Student: The target is ferrous iron transport protein A from Bacillota: MTLNELSPGERGLIIRVGGQGPLRLRLLDMGLISKTAFTMVKRAPLGDPIVLTLRGYTLTIREEDAMQIEVIKQ

The starting nanobody is: QVQLVETGGGLVQTGGSLRLSCKASGRTDGIYVEGWFRQAPGKERDFVAKIYRRSGTTTYADSVKGRFTISRDNASNMVYLLMNNLKPEDTAVYYCAATVLYYYSGVPYPAKFYWGQGTQVTVSS

In silico complex, binder last:
């Protein structure tokens, strides 16, 4: 499943980060790397972007970027 | 800063139509999704419609599907809500909204969300 399919309060484990070029590098720079656990926190009022927490900090990503991230729900 | 200004509200009969407009000004380059919410007296603000700036993809609340159309003019930074077949339950203050997200070195700043001042729509029987 992809990261954007999680609901608020659910936890996940990152399996693979898709995309290529600058997009992929941006996702990796955010700390969205394999074997990283995270919690989906909420969506902004218009449903995008998505707010999550990982490694003790808060990260905001666009839904289109979250669709490139393969996860396992925990 | 982003400022959002709504126009086009007013009084209309059941079955009538209105077109709301929202002008975005200021630092608008980071806006990537825009939309409309509405708030009836004593209720929370409810989602109405949204449109993505680049793709043009639209999403509507179930209560307005088939009756309302959101659209955008990139050149003027205008977002429109065409409301057809209006019903008394559509009576509310309508707010334009925008989400801004910037990146630096591949990491986004926290998203900022902006509301307009609102425009009253009253649908009479």
């Amino acid at each position: 499943m992809t990261l954007n399919e999680l609901s608020p309060g659910e936890r996940g484990l990152i399996i693979r980060v898709g995309g290529q070029g600058p997009l992929r590098l941006r996702l990796l720079d955010m700390g969205l790397i394999s074997k990283t656990a995270f919690t989906m926190v909420k969506r902004a009022p218009l449903g995008d972007p998505i707010v999550l927490t990982l490694r003790g900090y808060t990260l905001t990503i666009r839904e289109e970027d979250a669709m490139q991230i393969e996860v396992i729900k925990q | 800063q982003v400022q959002l200004v709504e126009t086009g509200g007013g009084l209309v009969q059941t079955g009538g139509s209105l077109r709301l407009s929202c002008k975005a000004s200021g630092r608008t380059d980071g806006i990537y999704v825009e939309g409309w919410f509405r708030q009836a007296p004593g209720k929370e603000r409810d989602f109405v419609a949204k449109i993505y700036r680049r793709s043009g993809t639209t999403t509507y609340a179930d209560s307005v599907k088939g009756r309302f159309t959101i659209s955008r003019d990139n050149a003027s930074n205008m977002v429109y809500l065409l409301m057809n077949n209006l019903k008394p339950e559509d009576t509310a203050v309508y707010y334009c909204a925008a989400t801004v997200l910037y990146y630096y070195s591949g990491v986004p700043y926290p998203a900022k969300f902006y509301w307009g001042q609102g425009t009253q729509v009253t649908v009479s029987s």

Tutor: Every structure and binding effect here is a computational prediction, and none is measured.

Student: Numbering sequentially along each chain, the first step changes the binder's Tyr32 to Lys and Glu34 to Arg in CDR1, and Gly106 to Asp in CDR3. How would you describe the predicted impact on binding?

Tutor: Negative, most likely. Neither the start nor the variant has a reliable pose, so no contacts explain it. The start remains the reference, our best design so far.

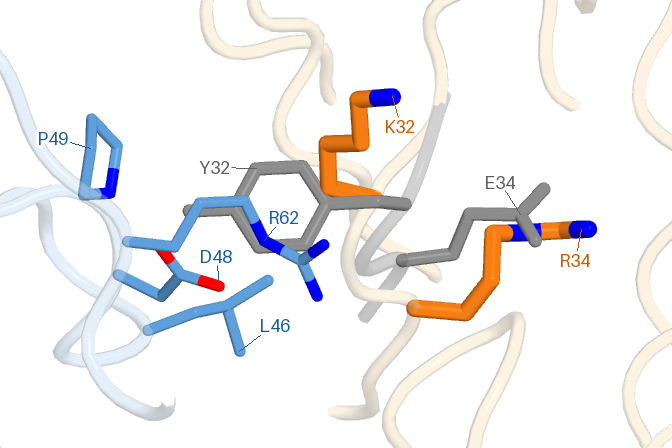
Tyr32 to Lys and Glu34 to Arg near target Leu46, Asp48, Pro49 and Arg62, with old side chains gray, new ones orange and target residues blue. These views use one predicted model apiece and draw its polar contacts as dashes; only those that persist from model to model count as bonds in the text.

Student: Is a variant with Gly35 to Arg in CDR1 and Ala97 to Ser in CDR3 predicted to bind more strongly?

Tutor: No, it appears to bind more weakly. Its placement on the target is still uncertain, leaving the cause open.

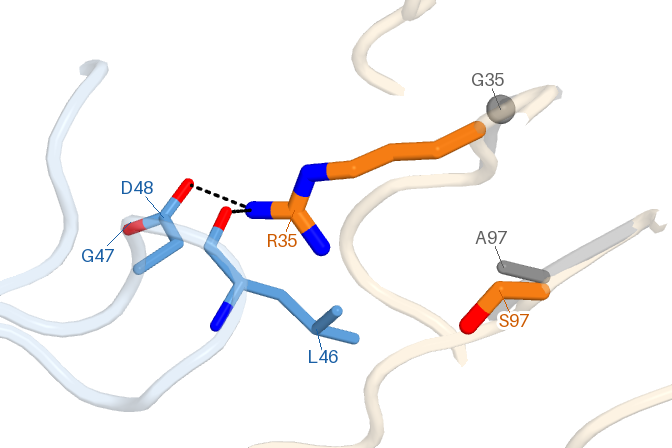
Gly35 to Arg and Ala97 to Ser near target Leu46, Gly47 and Asp48, with the old binder laid onto the new pose.

Student: Do Val33 to Ile in CDR1 and Thr99 to Ile in CDR3 together improve affinity?

Tutor: No, predicted affinity drops. Both add hydrophobic bulk, but without a dependable pose I cannot say what either touches.

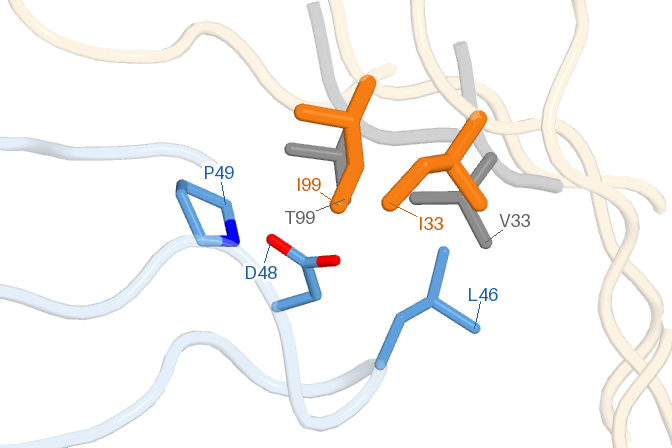
Val33 to Ile and Thr99 to Ile near target Leu46, Asp48 and Pro49.

Student: Does pairing Tyr32 to His with Glu34 to Ile enhance binding?

Tutor: No, it is expected to reduce binding. The pose remains unresolved and offers no explanation.

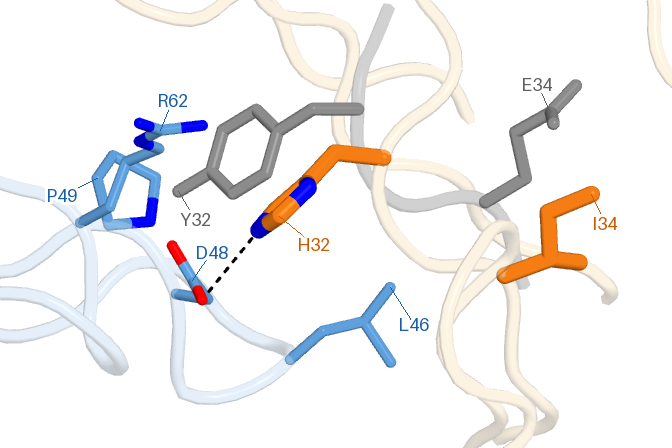
Tyr32 to His and Glu34 to Ile near target Leu46, Asp48, Pro49 and Arg62.

Student: Tell me what Val33 to Ile alone does to affinity.

Tutor: It raises predicted affinity, and this becomes the reference. A credible pose emerges, with Ile33 against the target's loop residues Leu46 and Asp48. The extra methylene probably fills space beside that loop. This also suggests that Thr99 to Ile was the liability in the earlier pair.

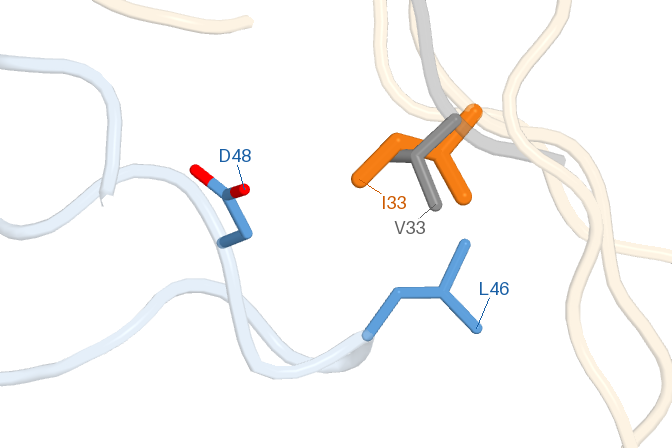
Val33 to Ile beside target Leu46 and Asp48.

Student: The binder's Arg53, in CDR2, makes no lasting target contact. Does Arg53 to Trp lose or gain affinity?

Tutor: It loses a great deal in the prediction, and the pose becomes uncertain. Direct contacts don't explain this; perhaps the bulky ring disturbs CDR2, or the positive charge matters.

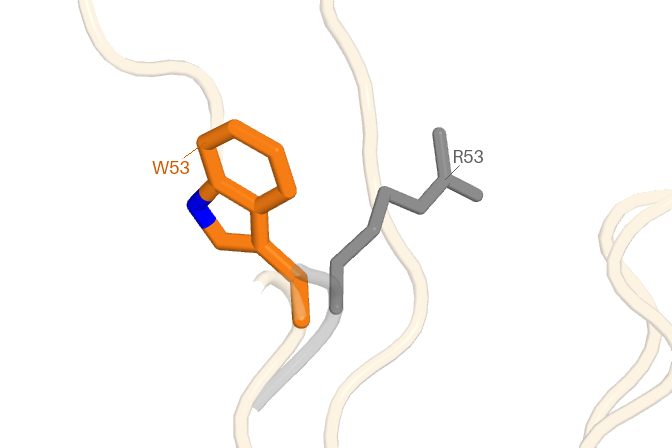
Arg53 to Trp laid onto the earlier pose, with no target residue close enough to draw.

Student: The binder's Tyr32 hydrogen-bonds to target Asp48 and rests against it, Pro49 and Arg62, while Ser105 in CDR3 has no regular partner. What is the impact of Tyr32 to Leu with Ser105 to Gly?

Tutor: Positive, most likely, and both enter the reference. Leu32 keeps only the Arg62 contact, and Gly105 stays clear of the target, so that hydrogen bond seems dispensable. Leucine may suit arginine's aliphatic stem, or glycine may let CDR3 bend more easily; their contributions can't be separated.

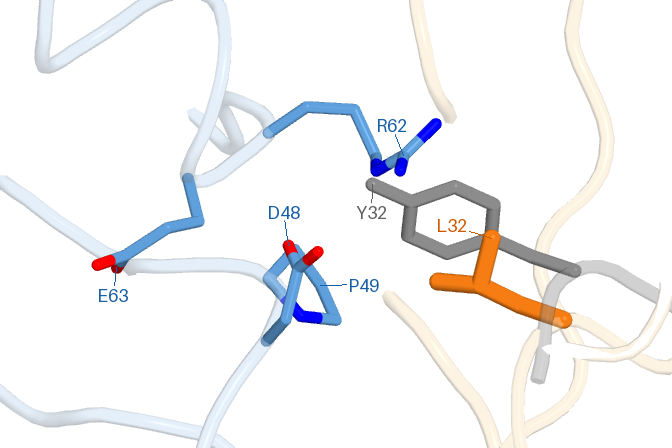
Tyr32 to Leu near target Asp48, Pro49, Arg62 and Glu63.

Student: The binder's Tyr52, in CDR2, lies against target Asp48 and hydrogen-bonds to it, and Ala111, in CDR3, meets target Pro49. Is Tyr52 to Ile with Ala111 to Gly predicted to bind more strongly?

Tutor: No, it appears far weaker, with no trustworthy pose. Isoleucine cannot donate that hydrogen bond, and glycine removes the methyl facing the proline. Either loss could be responsible.

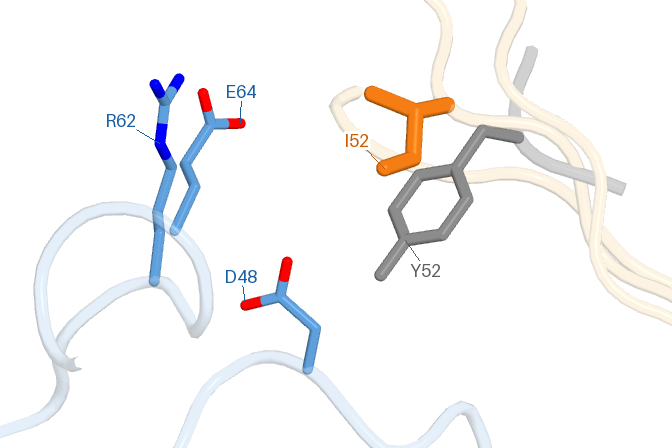
Tyr52 to Ile near target Asp48, Arg62 and Glu64.

Student: Pro108, in CDR3, sits against Thr60 on a target strand. Does Pro108 to Asn improve affinity?

Tutor: No, predicted affinity drops sharply, and the pose is no longer secure. Proline likely both stiffens the loop and supplies a nonpolar surface, whereas asparagine is flexible and polar.

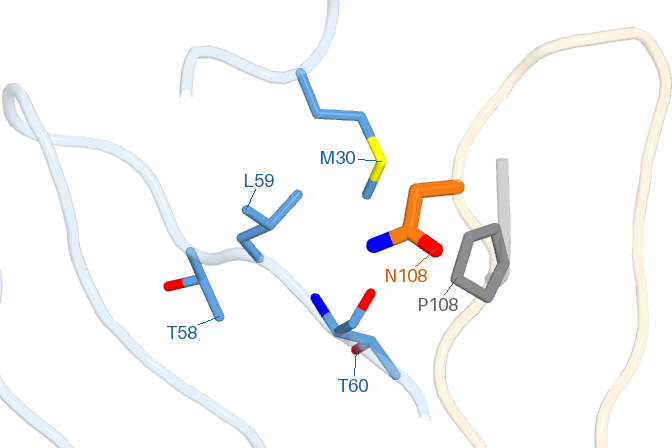
Pro108 to Asn laid onto the earlier pose, near target Met30, Thr58, Leu59 and Thr60.

Student: Tyr103, in CDR3, only grazes target Arg62. Does Tyr103 to Trp enhance binding?

Tutor: No, modelled binding falls steeply, and the placement becomes doubtful. So light a contact hardly explains that, though the larger ring might crowd its own loop.

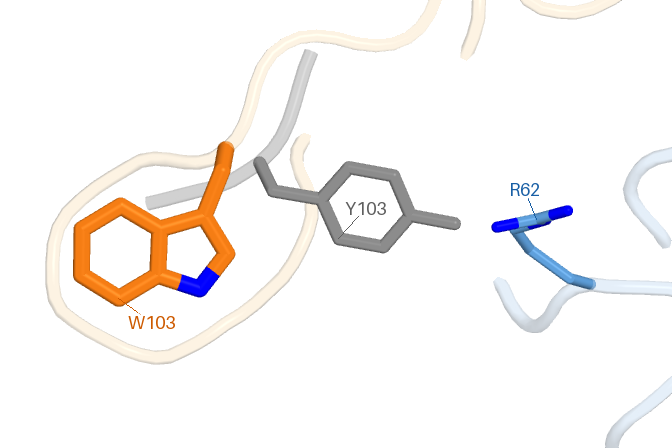
Tyr103 to Trp near target Arg62.

Student: The binder's Ile33 contacts target Leu46 and Asp48, Ala97 brushes Leu46, and Leu101 in CDR3 leans on Arg62. Tell me what Ile33 to Thr, Ala97 to Glu and Leu101 to Met do together.

Tutor: They greatly lower predicted affinity and leave no convincing pose. A polar threonine and a charged glutamate plausibly make poor neighbors for the target's leucine, but no single mutation can be blamed.

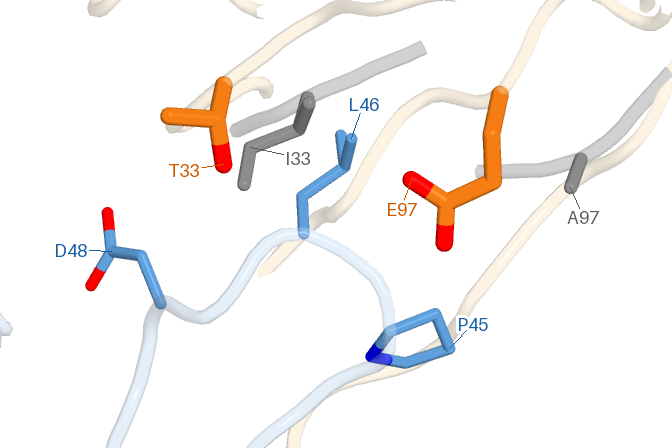
Ile33 to Thr and Ala97 to Glu near target Pro45, Leu46 and Asp48.

Student: Back to the binder residues facing target Asp48 and Pro49: does Tyr52 to Glu with Ala111 to Thr lose or gain affinity?

Tutor: It is computed to lose heavily, and the pose is unreliable. Glutamate would replace a hydrogen-bond donor with a negative charge near Asp48, and threonine may fit poorly against Pro49.

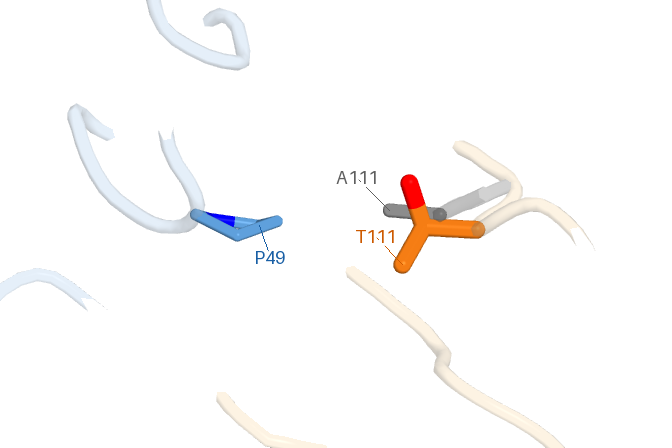
Ala111 to Thr laid onto the earlier pose, beside target Pro49.

Student: How would you describe the impact of Ile33 to Val, restoring the original residue beside target Leu46 and Asp48?

Tutor: Strongly negative, most likely. The pose turns uncertain again, even with Leu32 and Gly105 present. This supports the idea that isoleucine's extra reach helps seat the target loop.

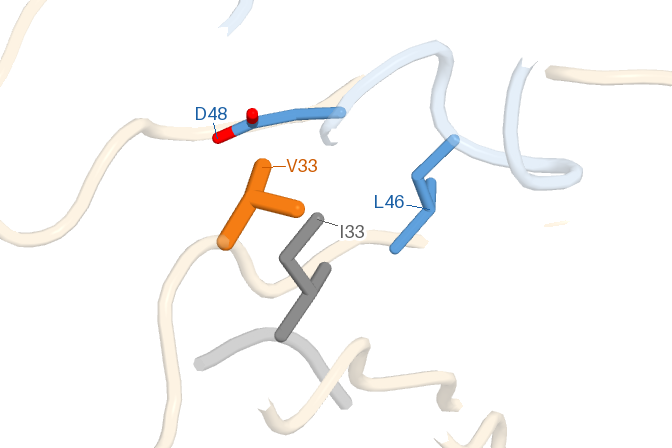
Ile33 to Val beside target Leu46 and Asp48.

Student: Next come Tyr52 to Asp and Ala111 to Gln, again facing target Asp48 and Pro49, plus Tyr109 to His, at a CDR3 position that skims target Thr60. Is this predicted to bind more strongly?

Tutor: No, it appears much weaker and has no settled pose. Lost hydrogen bonding, charge repulsion or crowding could contribute. Tyr52 and Ala111 have changed together each time, so their individual importance is unresolved.

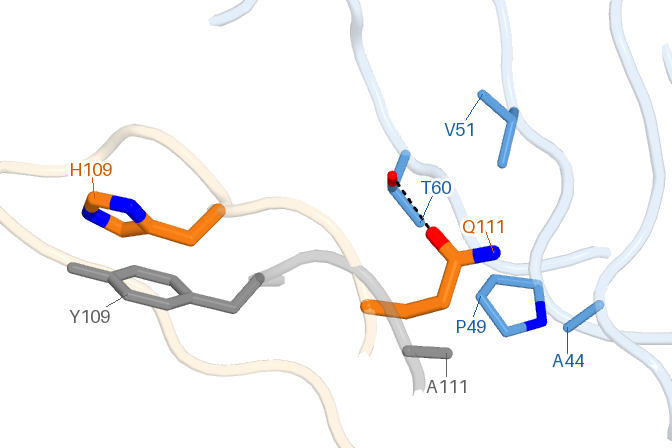
Ala111 to Gln and Tyr109 to His near target Ala44, Pro49, Val51 and Thr60.

Student: Phe113, in CDR3, presses against target Pro45 and Leu46. Does Phe113 to Thr improve affinity?

Tutor: Yes, predicted affinity improves, and the reference takes this mutation. Thr113 keeps the Pro45 contact and gives up Leu46. Less contact is no obvious advantage, but a smaller side chain may let the target loop settle more comfortably.

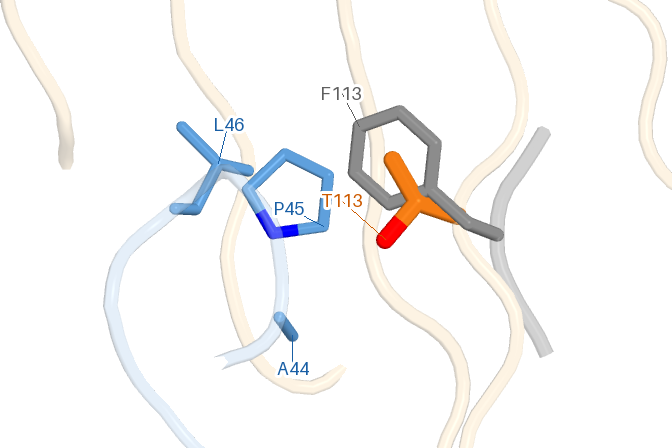
Phe113 to Thr near target Ala44, Pro45 and Leu46.

Student: The binder's Gly30, in CDR1, has no stable target contact, while Glu34 and Tyr109 just reach target Leu46 and Thr60, respectively. Do Gly30 to Asn, Glu34 to Met and Tyr109 to Met enhance binding?

Tutor: Yes, they are predicted to, and all three join the reference. Asn30 stays off the target and both methionines keep those faint contacts, but the binder's Gly106 backbone gains a hydrogen bond to Arg26 on a target helix. CDR3 may have shifted, and removing a charge near Leu46 may help, though no mutation is isolated.

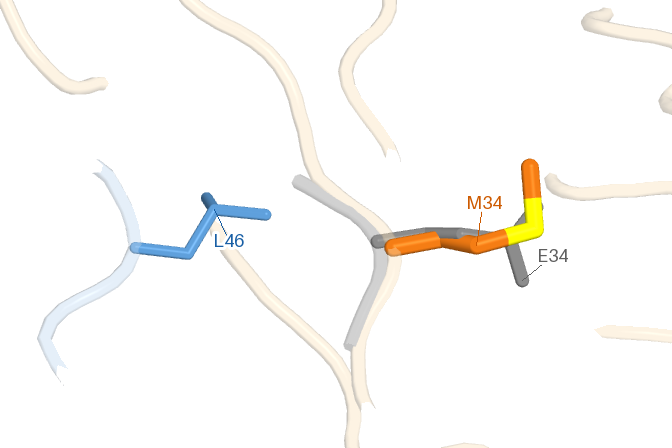
Glu34 to Met beside target Leu46.

Student: Lys50, in CDR2, lies along target Leu46 and hydrogen-bonds to its backbone, and Tyr103 grazes target Arg62. Tell me what Lys50 to Ile with Tyr103 to Trp does to affinity.

Tutor: It lowers predicted affinity greatly, with no dependable pose. Isoleucine's side chain cannot make that hydrogen bond, but Tyr103 to Trp was very damaging alone, so Lys50's share is unknown.

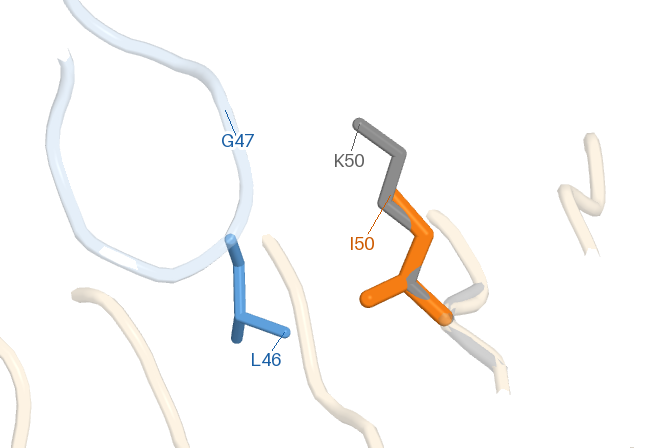
Lys50 to Ile laid onto the earlier pose, near target Leu46 and Gly47.

Student: Ala98, at the base of CDR3, has marginal contact with target Leu46. Does Ala98 to Pro lose or gain affinity?

Tutor: It is predicted to lose a lot, and the pose cannot be trusted. Proline lacks a backbone NH and restricts the chain, so it may distort the strand leading into CDR3.

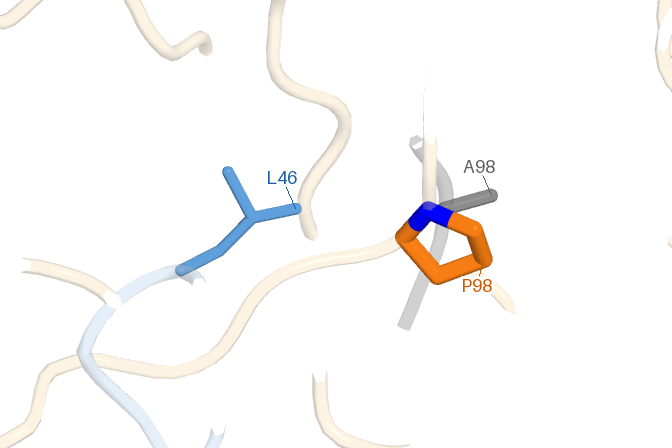
Ala98 to Pro laid onto the earlier pose, near target Leu46.

Student: Which design is best overall?

Tutor: The one carrying Gly30 to Asn, Tyr32 to Leu, Val33 to Ile, Glu34 to Met, Ser105 to Gly, Tyr109 to Met and Phe113 to Thr. It is predicted to bind far better than the start, with a well-defined interface: QVQLVETGGGLVQTGGSLRLSCKASGRTDNILIMGWFRQAPGKERDFVAKIYRRSGTTTYADSVKGRFTISRDNASNMVYLLMNNLKPEDTAVYYCAATVLYYYGGVPMPAKTYWGQGTQVTVSS

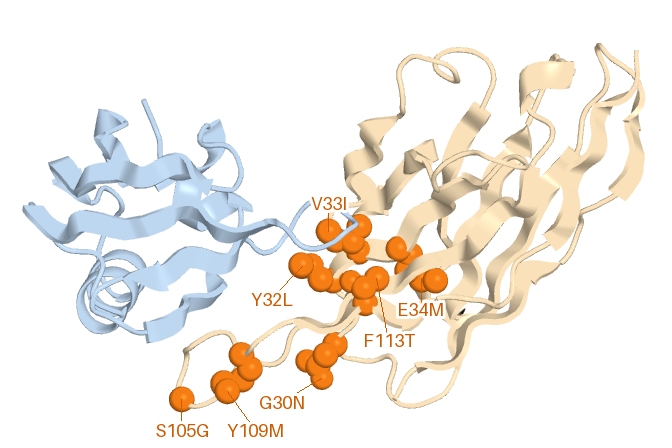
The final complex, with the target pale blue, the binder pale orange and side chains that differ from the start as orange spheres.

Student: What does this target want from a binder?

Tutor: The predictions favor a mostly nonpolar cradle for the target loop from Pro45 to Pro49. The binder's Ile33 has the clearest support, contacting Leu46 and Asp48. Framework Phe37 and Phe47 also meet Leu46, while Phe37, Trp115 and Thr113 meet Pro45, with threonine preferred over phenylalanine at 113. Little Ala111 rests on Pro49. Lys50 and Tyr52 supply hydrogen bonds to the Leu46 backbone and Asp48, and look worth keeping, although neither was changed alone.

Beyond that loop, the binder's Leu32 contacts Asp48 and Arg62, and Leu101 also offers Arg62 an aliphatic surface. Val107 and Pro108 cover target Met30, the proline also meets Thr60, and the Gly106 backbone bonds to Arg26.

The predictions argue against shortening Ile33, replacing Pro108 with asparagine, putting tryptophan at 53 or 103, or putting proline at 98. Less certainly, they disfavor isoleucine at 99 and acidic binder side chains near the target's Leu46 and Asp48.